The binder covers a largely helical surface of a hemerythrin domain-containing protein from Propionibacteriales, where a stretch of nonpolar side chains is flanked by charged ones. It is a minibinder of 78 residues. All the structures and outcomes described here are predictions of a structural model, plausible but not checked by experiment.

Target sequence: MDEHFEMLDLSGDIRHCLVSGDHRRAARLLDVLGDRLAPHARREERGIFAALREKDEFVEELRGLEEEHAAFDEILAGLDPGTTDFPGRVLALLDDLSLHIDRENLGIFPIAVVTLGASGWDLVAEAGEEGAVGVSQAHRG

Starting binder sequence: PFFEFKRIVLRALRESGDPREEFARRSLEEIERFFAGMEDNADFNFNLFLKLIEKGKDPREVFFFFLAFFLKYAPRRQ

Predicted complex (target, then binder):
Amino acid sequence: MDEHFEMLDLSGDIRHCLVSGDHRRAARLLDVLGDRLAPHARREERGIFAALREKDEFVEELRGLEEEHAAFDEILAGLDPGTTDFPGRVLALLDDLSLHIDRENLGIFPIAVVTLGASGWDLVAEAGEEGAVGVSQAHRG
Amino acid sequence: PFFEFKRIVLRALRESGDPREEFARRSLEEIERFFAGMEDNADFNFNLFLKLIEKGKDPREVFFFFLAFFLKYAPRRQ
Repeated sequence: MDEHFEMLDLSGDIRHCLVSGDHRRAARLLDVLGDRLAPHARREERGIFAALREKDEFVEELRGLEEEHAAFDEILAGLDPGTTDFPGRVLALLDDLSLHIDRENLGIFPIAVVTLGASGWDLVAEAGEEGAVGVSQAHRG
Repeated sequence: PFFEFKRIVLRALRESGDPREEFARRSLEEIERFFAGMEDNADFNFNLFLKLIEKGKDPREVFFFFLAFFLKYAPRRQ
């Protein structure tokens, strides 16, 4: 999904703000990140995750990813740029998000293509816009 | 789980006479380097693929589907 690369790019911008000491700008970019991440997570939960659950496939792995979605929502809501631990908490969140995206792009998305069969081109096209198979039709969503 | 996945894939390629065996071997070396220091993610990903193989999916097909995602994602992850 192209949204994953957009979030990784935004993560880089936020890290740069922290290095520069601009915590207020980092907080504004974190608001942008949260506004993009929440609907993205809901689409994954309603789309690929729901389709895999319907096949009774990989339920425990999906539960773990969904719990991480909820944790990201909670952490983002609780960040306070006025605190001394703000940079450390933000860096930990961004690291966890990067590892989460890795598991989706390199684990769950390939699994979904293999598992879901007949609708695999629709999922591959959407994942291909995020960079996996080079198919440009994922914009249908 | 990566080492087991690698062994299964390479065995399947060799036993079928698949001409892609050496390409797969070199690609698996790159994949191993990418996951160095990210062992929890490697465990997550390769346990998923092993489950597919256990359910009867061709290890070669599983590997080359994964490789397509890896080749697109890994350069931009850095």

The target's Leu106, Gly107, Pro110, Ile111 and Val114 run through the middle of the site. The binder's third helix lies along them and reaches the target's Phe58 and Glu61, while its fourth extends toward the target's Phe5 and Asp102. Each variant is made from the working design, the best so far, and compared with it.

## Arginine at 57

What does Lys57Arg do in the loop after the binder's third helix? It is predicted to be harmless, with no real gain. Lysine rests against the target's Val114, and arginine keeps that contact while adding a hydrogen bond to the valine's backbone. Such a bond may only replace one to water. Lys57 stays.

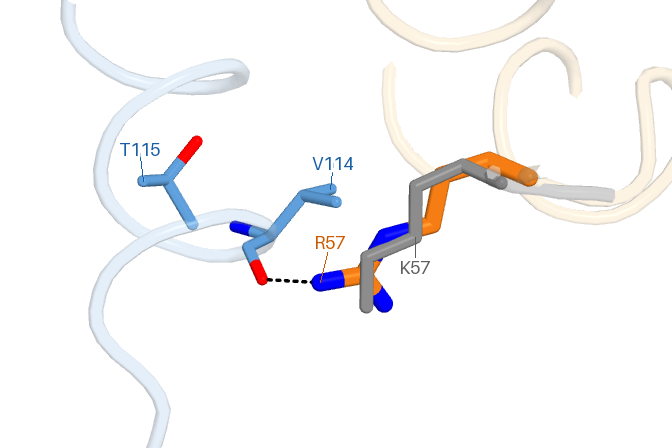
Lys57Arg, with the old side chain in gray, the new one in orange and the target's Val114 and Thr115 in blue. Throughout, dashed lines are the polar contacts of just the one model drawn; the text follows the consensus of the predictions, so the two can differ.

## Aromatic rings at 68 and 72

How do Ala68Phe and Lys72Tyr fare together in the fourth helix? They are expected to enhance affinity greatly, and both enter the working design. Alanine has no consistent partner, whereas phenylalanine reaches the target's Trp121. Lysine only grazes the target's Phe5 and Gly134, whereas tyrosine settles against Phe5. Burying rings against rings probably explains the gain, though neither substitution can be credited alone.

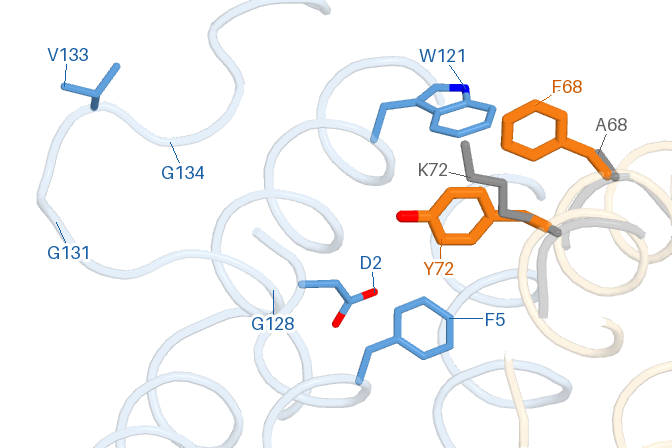
Ala68Phe and Lys72Tyr, with target residues including Asp2, Phe5 and Trp121.

## Lysine at 65, tyrosine at 66

What if the same helix takes Phe65Lys and Phe66Tyr? The pair is predicted to be harmful and is set aside. Phe65 touches the target's Val113, Val114 and Trp121, of which lysine keeps only Val114. Tyr66 preserves the old ring's contacts with the target's Leu106 and Pro110, while elsewhere the binder's Met38 leaves the target's Leu99. A charge beside nonpolar residues may be costly, but so may the added hydroxyl.

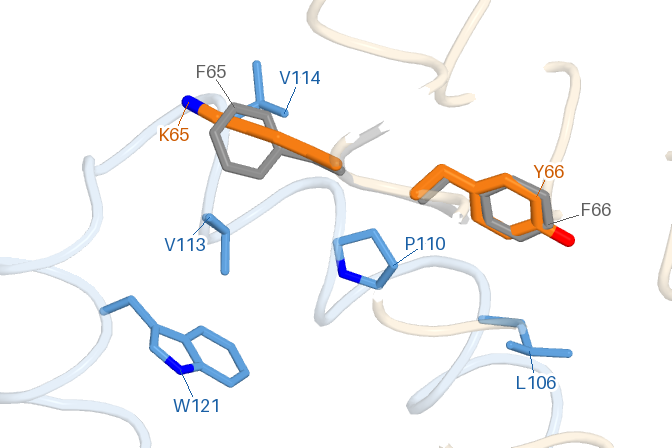
Phe65Lys and Phe66Tyr beside the target's Leu106, Pro110, Val113, Val114 and Trp121.

## Methionine at 76

Does Arg76Met, near the binder's C-terminus, make a difference? It is expected to reduce affinity, so Arg76 remains. Both side chains lie against the target's Phe5, and the contacts leave the loss unexplained.

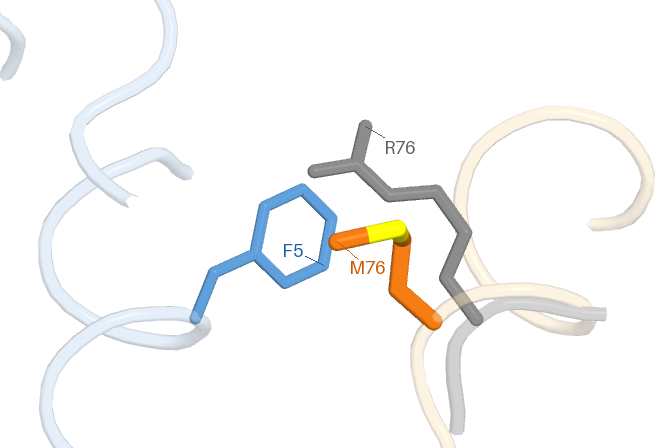
Arg76Met next to the target's Phe5.

## Leucine at 34

What follows from Phe34Leu in the second helix? The variant is predicted to be very harmful, and Phe34 is retained. The ring reaches the target's Leu106, but the shorter leucine finds no lasting contact. The binder's Tyr73 also loses the target's Leu8 and Ile101, which suggests that Phe34 helps position other parts of the interface.

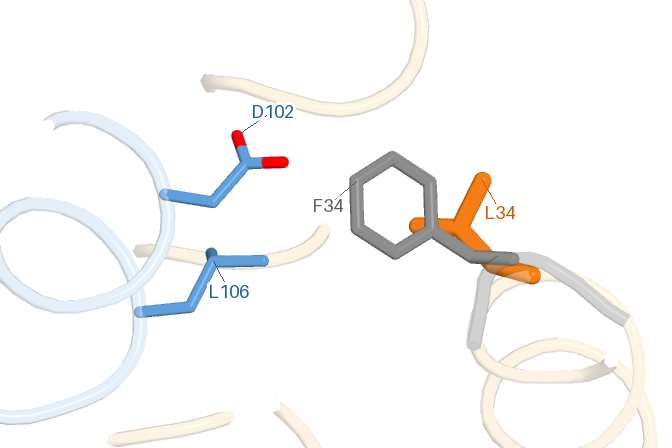
Phe34Leu with the target's Asp102 and Leu106.

## Valine at 49

How does the third helix respond to Phe49Val? This substitution is expected to reduce affinity and is not kept. Phenylalanine covers the target's Pro110 and Ile111, while valine merely brushes Ile111, and the binder's Tyr73 loses the target's Leu8. Lost packing may be only part of the reason, since valine branches close to the backbone and is generally a poor helix former.

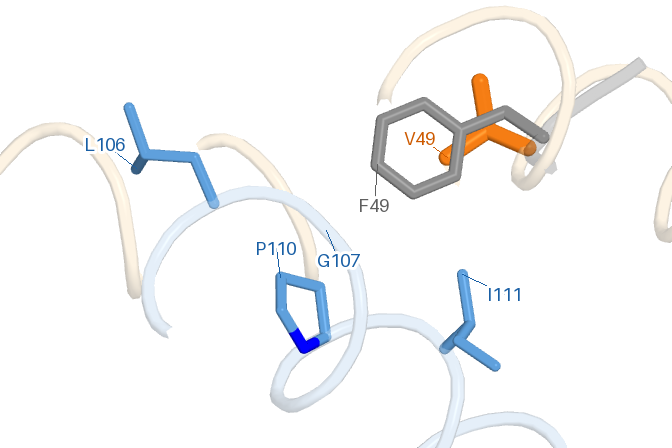
Phe49Val near the target's Leu106, Gly107, Pro110 and Ile111.

## Glutamine at 41

Asn41Gln lengthens an amide side chain by one carbon, early in the third helix: how much does that matter? It is expected to reduce affinity sharply, and Asn41 stays. Both amides touch the target's Leu99 and Arg103, hydrogen bonding to Arg103 and to the backbone of Leu99. The differences lie elsewhere, as the binder's Phe35 and Met38 lose the target's Leu106 and Leu99, respectively. Making the same bonds with a longer arm may push the neighboring segment away.

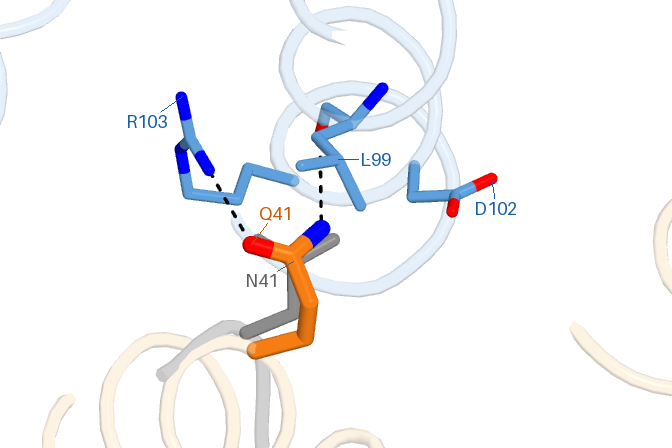
Asn41Gln among the target's Leu99, Asp102 and Arg103.

## Histidine at 52

What about Leu52His, toward the other end of that helix? It is predicted to be harmful, so leucine is kept. Histidine retains leucine's contacts with the target's Phe58, Ile111 and Val114, and adds packing and a hydrogen bond with the target's Thr115. The new bond probably fails to repay the cost of taking a polar ring out of water and into such oily surroundings.

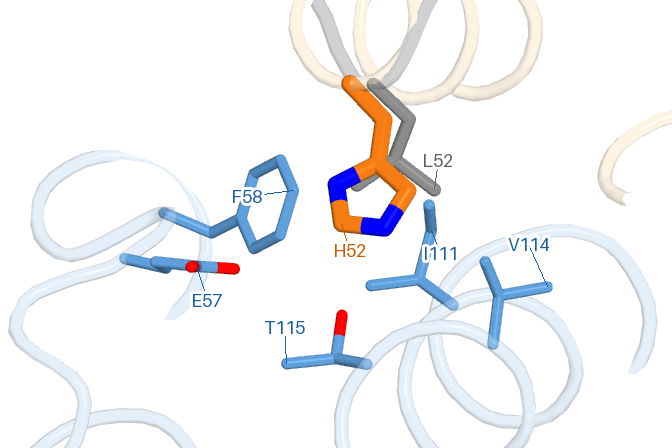
Leu52His with the target's Phe58, Ile111, Val114 and Thr115.

## Threonine at 65

Where does Phe65Thr, in the fourth helix, leave the binder? It is predicted to be helpful and joins the working design. Threonine gives up the target's Trp121, keeps Val113 and Val114, and picks up Pro110. The binder's Phe49 also gains the target's Gly107. A smaller residue here may let the helices sit closer to the target.

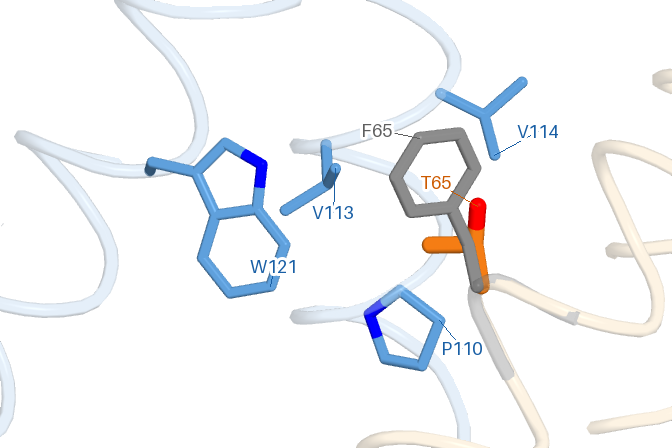
Phe65Thr beside the target's Pro110, Val113, Val114 and Trp121.

## Valine at 45

What happens with Asn45Val in the third helix? The substitution is expected to enhance affinity, and it is carried forward. Asparagine at this stage touches only the target's Leu106, while valine also covers Gly107, and the binder's Asn41 gains a hydrogen bond to the target's Asp102. Glycine has no side chain, and a compact nonpolar group may fit over it well enough to outweigh valine's weak preference for helices.

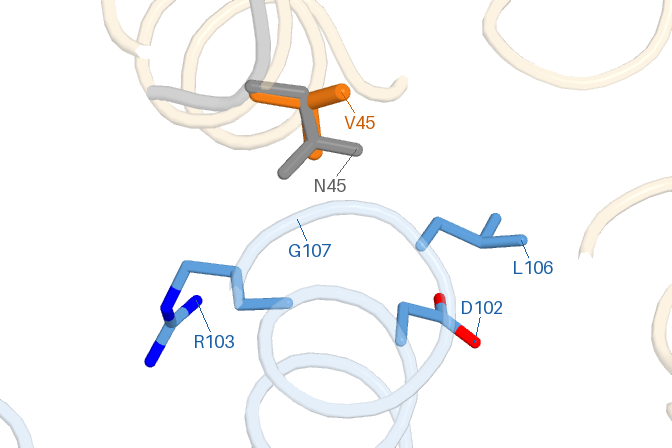
Asn45Val with the target's Asp102, Arg103, Leu106 and Gly107.

## Leucine at 49

And Phe49Leu, one turn farther along? It is predicted to be harmless but no improvement, so Phe49 remains. The ring contacts the target's Gly107, Pro110 and Ile111, whereas leucine scarcely reaches Ile111. The binder's Val45 and Thr65 also lose the target's Gly107 and Pro110, respectively. These losses do not explain the tolerance. Leucine suits a helix better than valine does, but the two are also tested in different working designs.

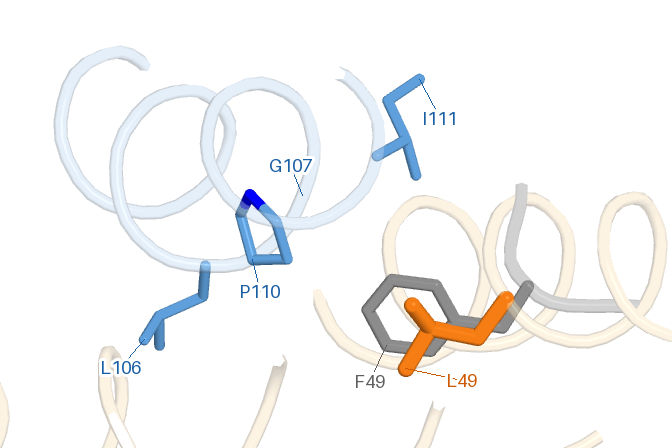
Phe49Leu near the target's Gly107, Pro110 and Ile111.

## Methionine at 48

Does Leu48Met, in the middle of the third helix, shift the balance? Expected affinity is about the same, and Leu48 stays. Methionine keeps leucine's contacts with the target's Phe58, Glu61, Gly107 and Ile111 and adds Ile108. The binder's Leu52 gains the target's Thr115, while its Phe49 loses the target's Gly107. Either nonpolar chain seems to fill this space adequately.

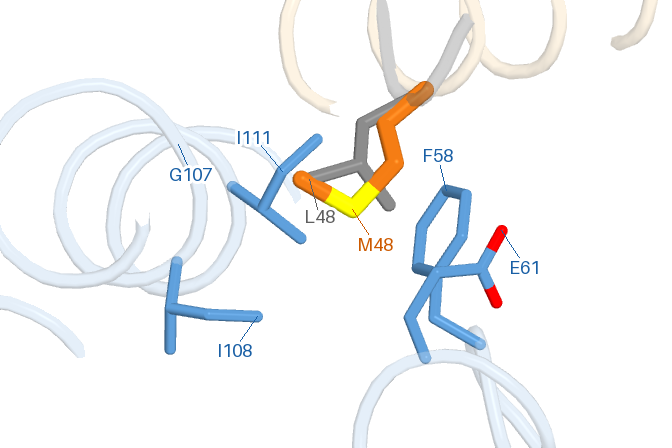
Leu48Met among the target's Phe58, Glu61, Gly107, Ile108 and Ile111.

## Tryptophan at 45, leucine at 70

What comes of pairing Val45Trp in the third helix with Phe70Leu in the fourth? Together they are predicted to be harmful, and neither is adopted. Both positions still touch the target's Leu106, but tryptophan loses Gly107. The binder's Phe35, Met38 and Phe44 part from the target's Leu106, Leu99 and Leu65, respectively. In exchange, the binder's own Glu61 meets the target's Val114, and its Tyr73 hydrogen bonds to the target's Asn105. The bulky tryptophan may tilt the binder, although Leu70 could share the blame.

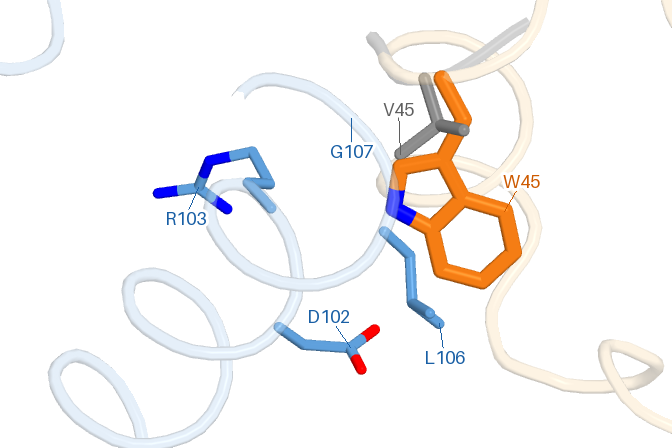
Val45Trp with the target's Asp102, Arg103, Leu106 and Gly107.

## Glutamate at 51

What does reversing a charge in the third helix, through Lys51Glu, do? The reversal is predicted to be harmless, though it earns no place in the working design. Both residues touch the target's Phe58, but the salt bridge to the target's Glu61 gives way to two neighboring negative charges, and the binder's Phe49 loses the target's Gly107. A salt bridge gained between the binder's Lys55 and the target's Glu57 may compensate.

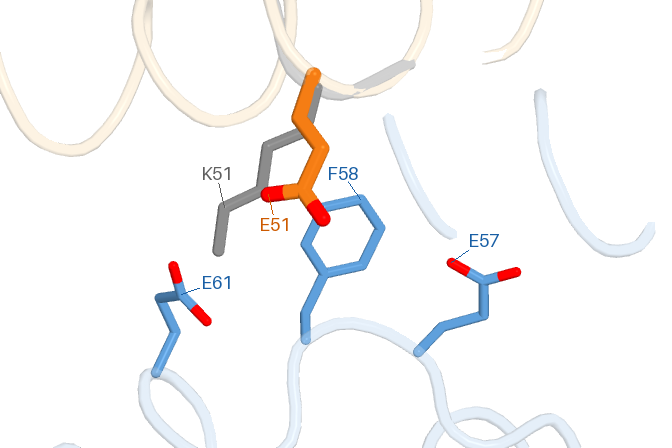
Lys51Glu beside the target's Glu57, Phe58 and Glu61.

## Methionine at 76, with Val45 and Thr65

How does Arg76Met fare now that the working design carries Val45 and Thr65? This time it is predicted to be harmless, with no advantage over Arg76, which stays. Again both side chains rest on the target's Phe5, so the contacts offer no explanation. The effect of a substitution can apparently depend on the design around it.

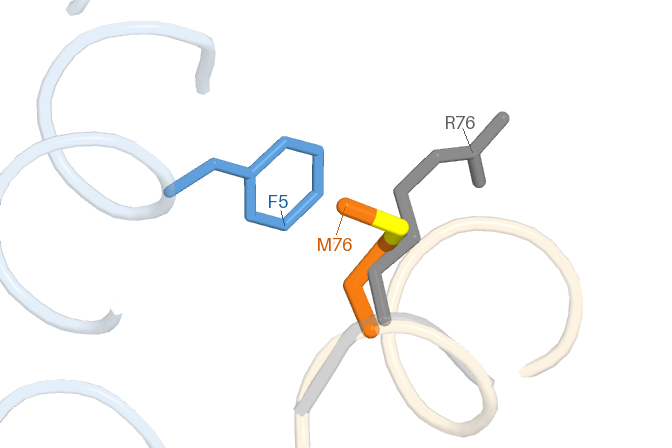
Arg76Met and the target's Phe5.

## Histidine at 73

What is the effect of Tyr73His in the fourth helix? Predicted affinity hardly moves, and Tyr73 is retained. Histidine loses the target's Phe5, Leu8 and Ile101 but still touches Asp102, Asn105 and Leu106, keeping the hydrogen bond to Asp102 and adding one to Asn105. The binder's Arg77 gains the target's Ser98, while its Phe66 loses the target's Pro110. Polar bonding may make up for the lost packing.

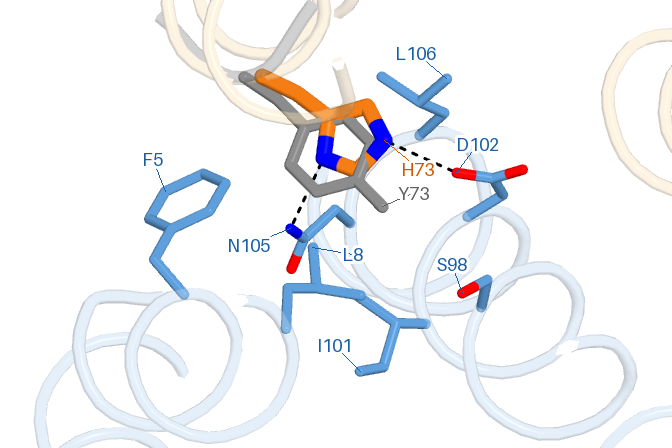
Tyr73His with target residues including Phe5, Leu8, Ile101, Asp102 and Asn105.

## Arginine at 51

Does Lys51Arg, which keeps the positive charge, alter anything? It is expected to leave affinity much as it is, so Lys51 remains. Arginine preserves the salt bridge to the target's Glu61 and trades contact with the target's Phe58 for a hydrogen bond to the backbone of Glu57. The binder's Phe49 loses the target's Gly107. With glutamate also tolerated, this position appears undemanding about charge.

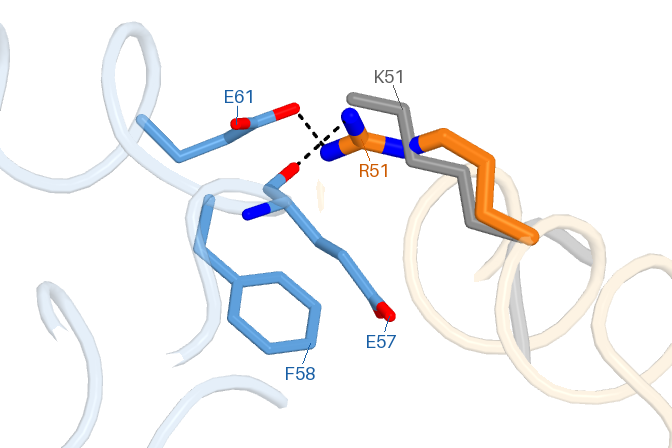
Lys51Arg near the target's Glu57, Phe58 and Glu61.

## Lysine at 48

What if the third helix gains a positive charge through Leu48Lys? The variant is expected to reduce affinity severely and is dropped. Lysine still touches the target's Phe58, Glu61 and Ile111 and forms a salt bridge with that glutamate, but loses Gly107. The binder's Lys51 gives up its own bridge to the same glutamate, although its Lys55 gains one to the target's Glu57. The binder's Phe44 and Phe49 also lose the target's Leu65 and Gly107, respectively. Burying a charge here probably costs far more than the rearranged ion pairs return.

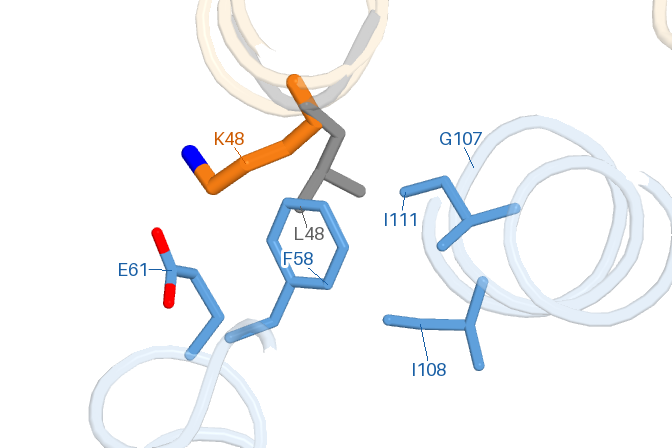
Leu48Lys among the target's Phe58, Glu61, Gly107, Ile108 and Ile111.

## Isoleucine at 45, phenylalanine at 72

How do Val45Ile in the third helix and Tyr72Phe in the fourth work together? They are predicted to be harmless without being helpful, and the working design is unchanged. Isoleucine keeps the target's Leu106 and Gly107 and adds Arg103. Phenylalanine stays on the target's Phe5 but loses Met1 and, lacking a hydroxyl, the hydrogen bond to Asp2. The binder's Phe35 also leaves the target's Leu106. The two effects may cancel, or both may be small.

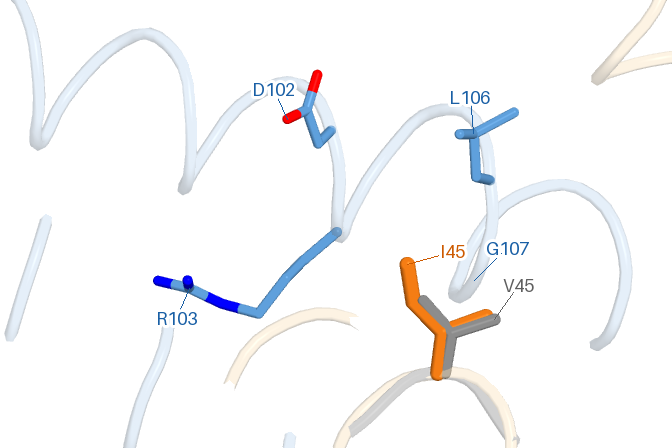
Val45Ile with the target's Asp102, Arg103, Leu106 and Gly107.

## What the target asks of a binder

The best design overall carries Asn45Val, Phe65Thr, Ala68Phe and Lys72Tyr. Together they are expected to enhance affinity greatly over the start, and the interface is modelled with confidence.

Final binder sequence: PFFEFKRIVLRALRESGDPREEFARRSLEEIERFFAGMEDNADFVFNLFLKLIEKGKDPREVFFTFLFFFLYYAPRRQ

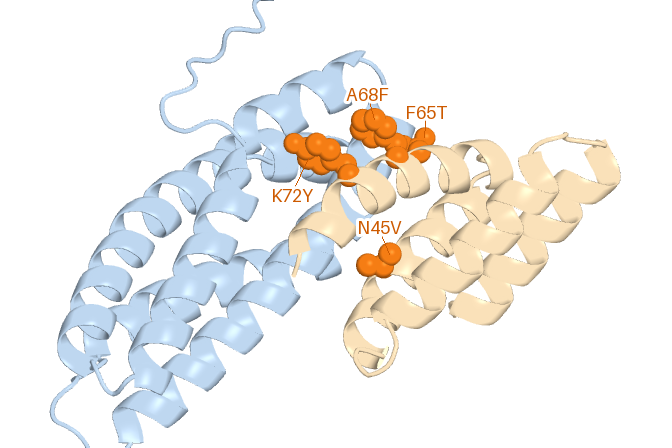
The whole final complex, with the target in pale blue, the binder in pale orange and the side chains that differ from the start as orange spheres.

The predictions favor a closely fitted nonpolar cover for the target's stretch from Leu106 to Val114. On the binder, that means phenylalanine at 34, a compact residue such as valine at 45, leucine or methionine at 48, phenylalanine or leucine at 49, and leucine at 52. Position 65 does better with a small threonine than with phenylalanine, and 41 with the short amide of asparagine. Aromatic rings at 68 and 72 are favored as a pair, facing the target's Trp121 and Phe5. Binder position 73 accepts tyrosine or histidine, both of which hydrogen bond to the target's Asp102, and there is latitude among charged residues at 51 and between lysine and arginine at 57.

The predictions argue against lysine at binder position 48, histidine at 52, valine at 49, leucine at 34 and glutamine at 41, and against the pairs Phe65Lys with Phe66Tyr and Val45Trp with Phe70Leu. On this surface, they favor preserving the nonpolar fit over adding a hydrogen bond or salt bridge at its center.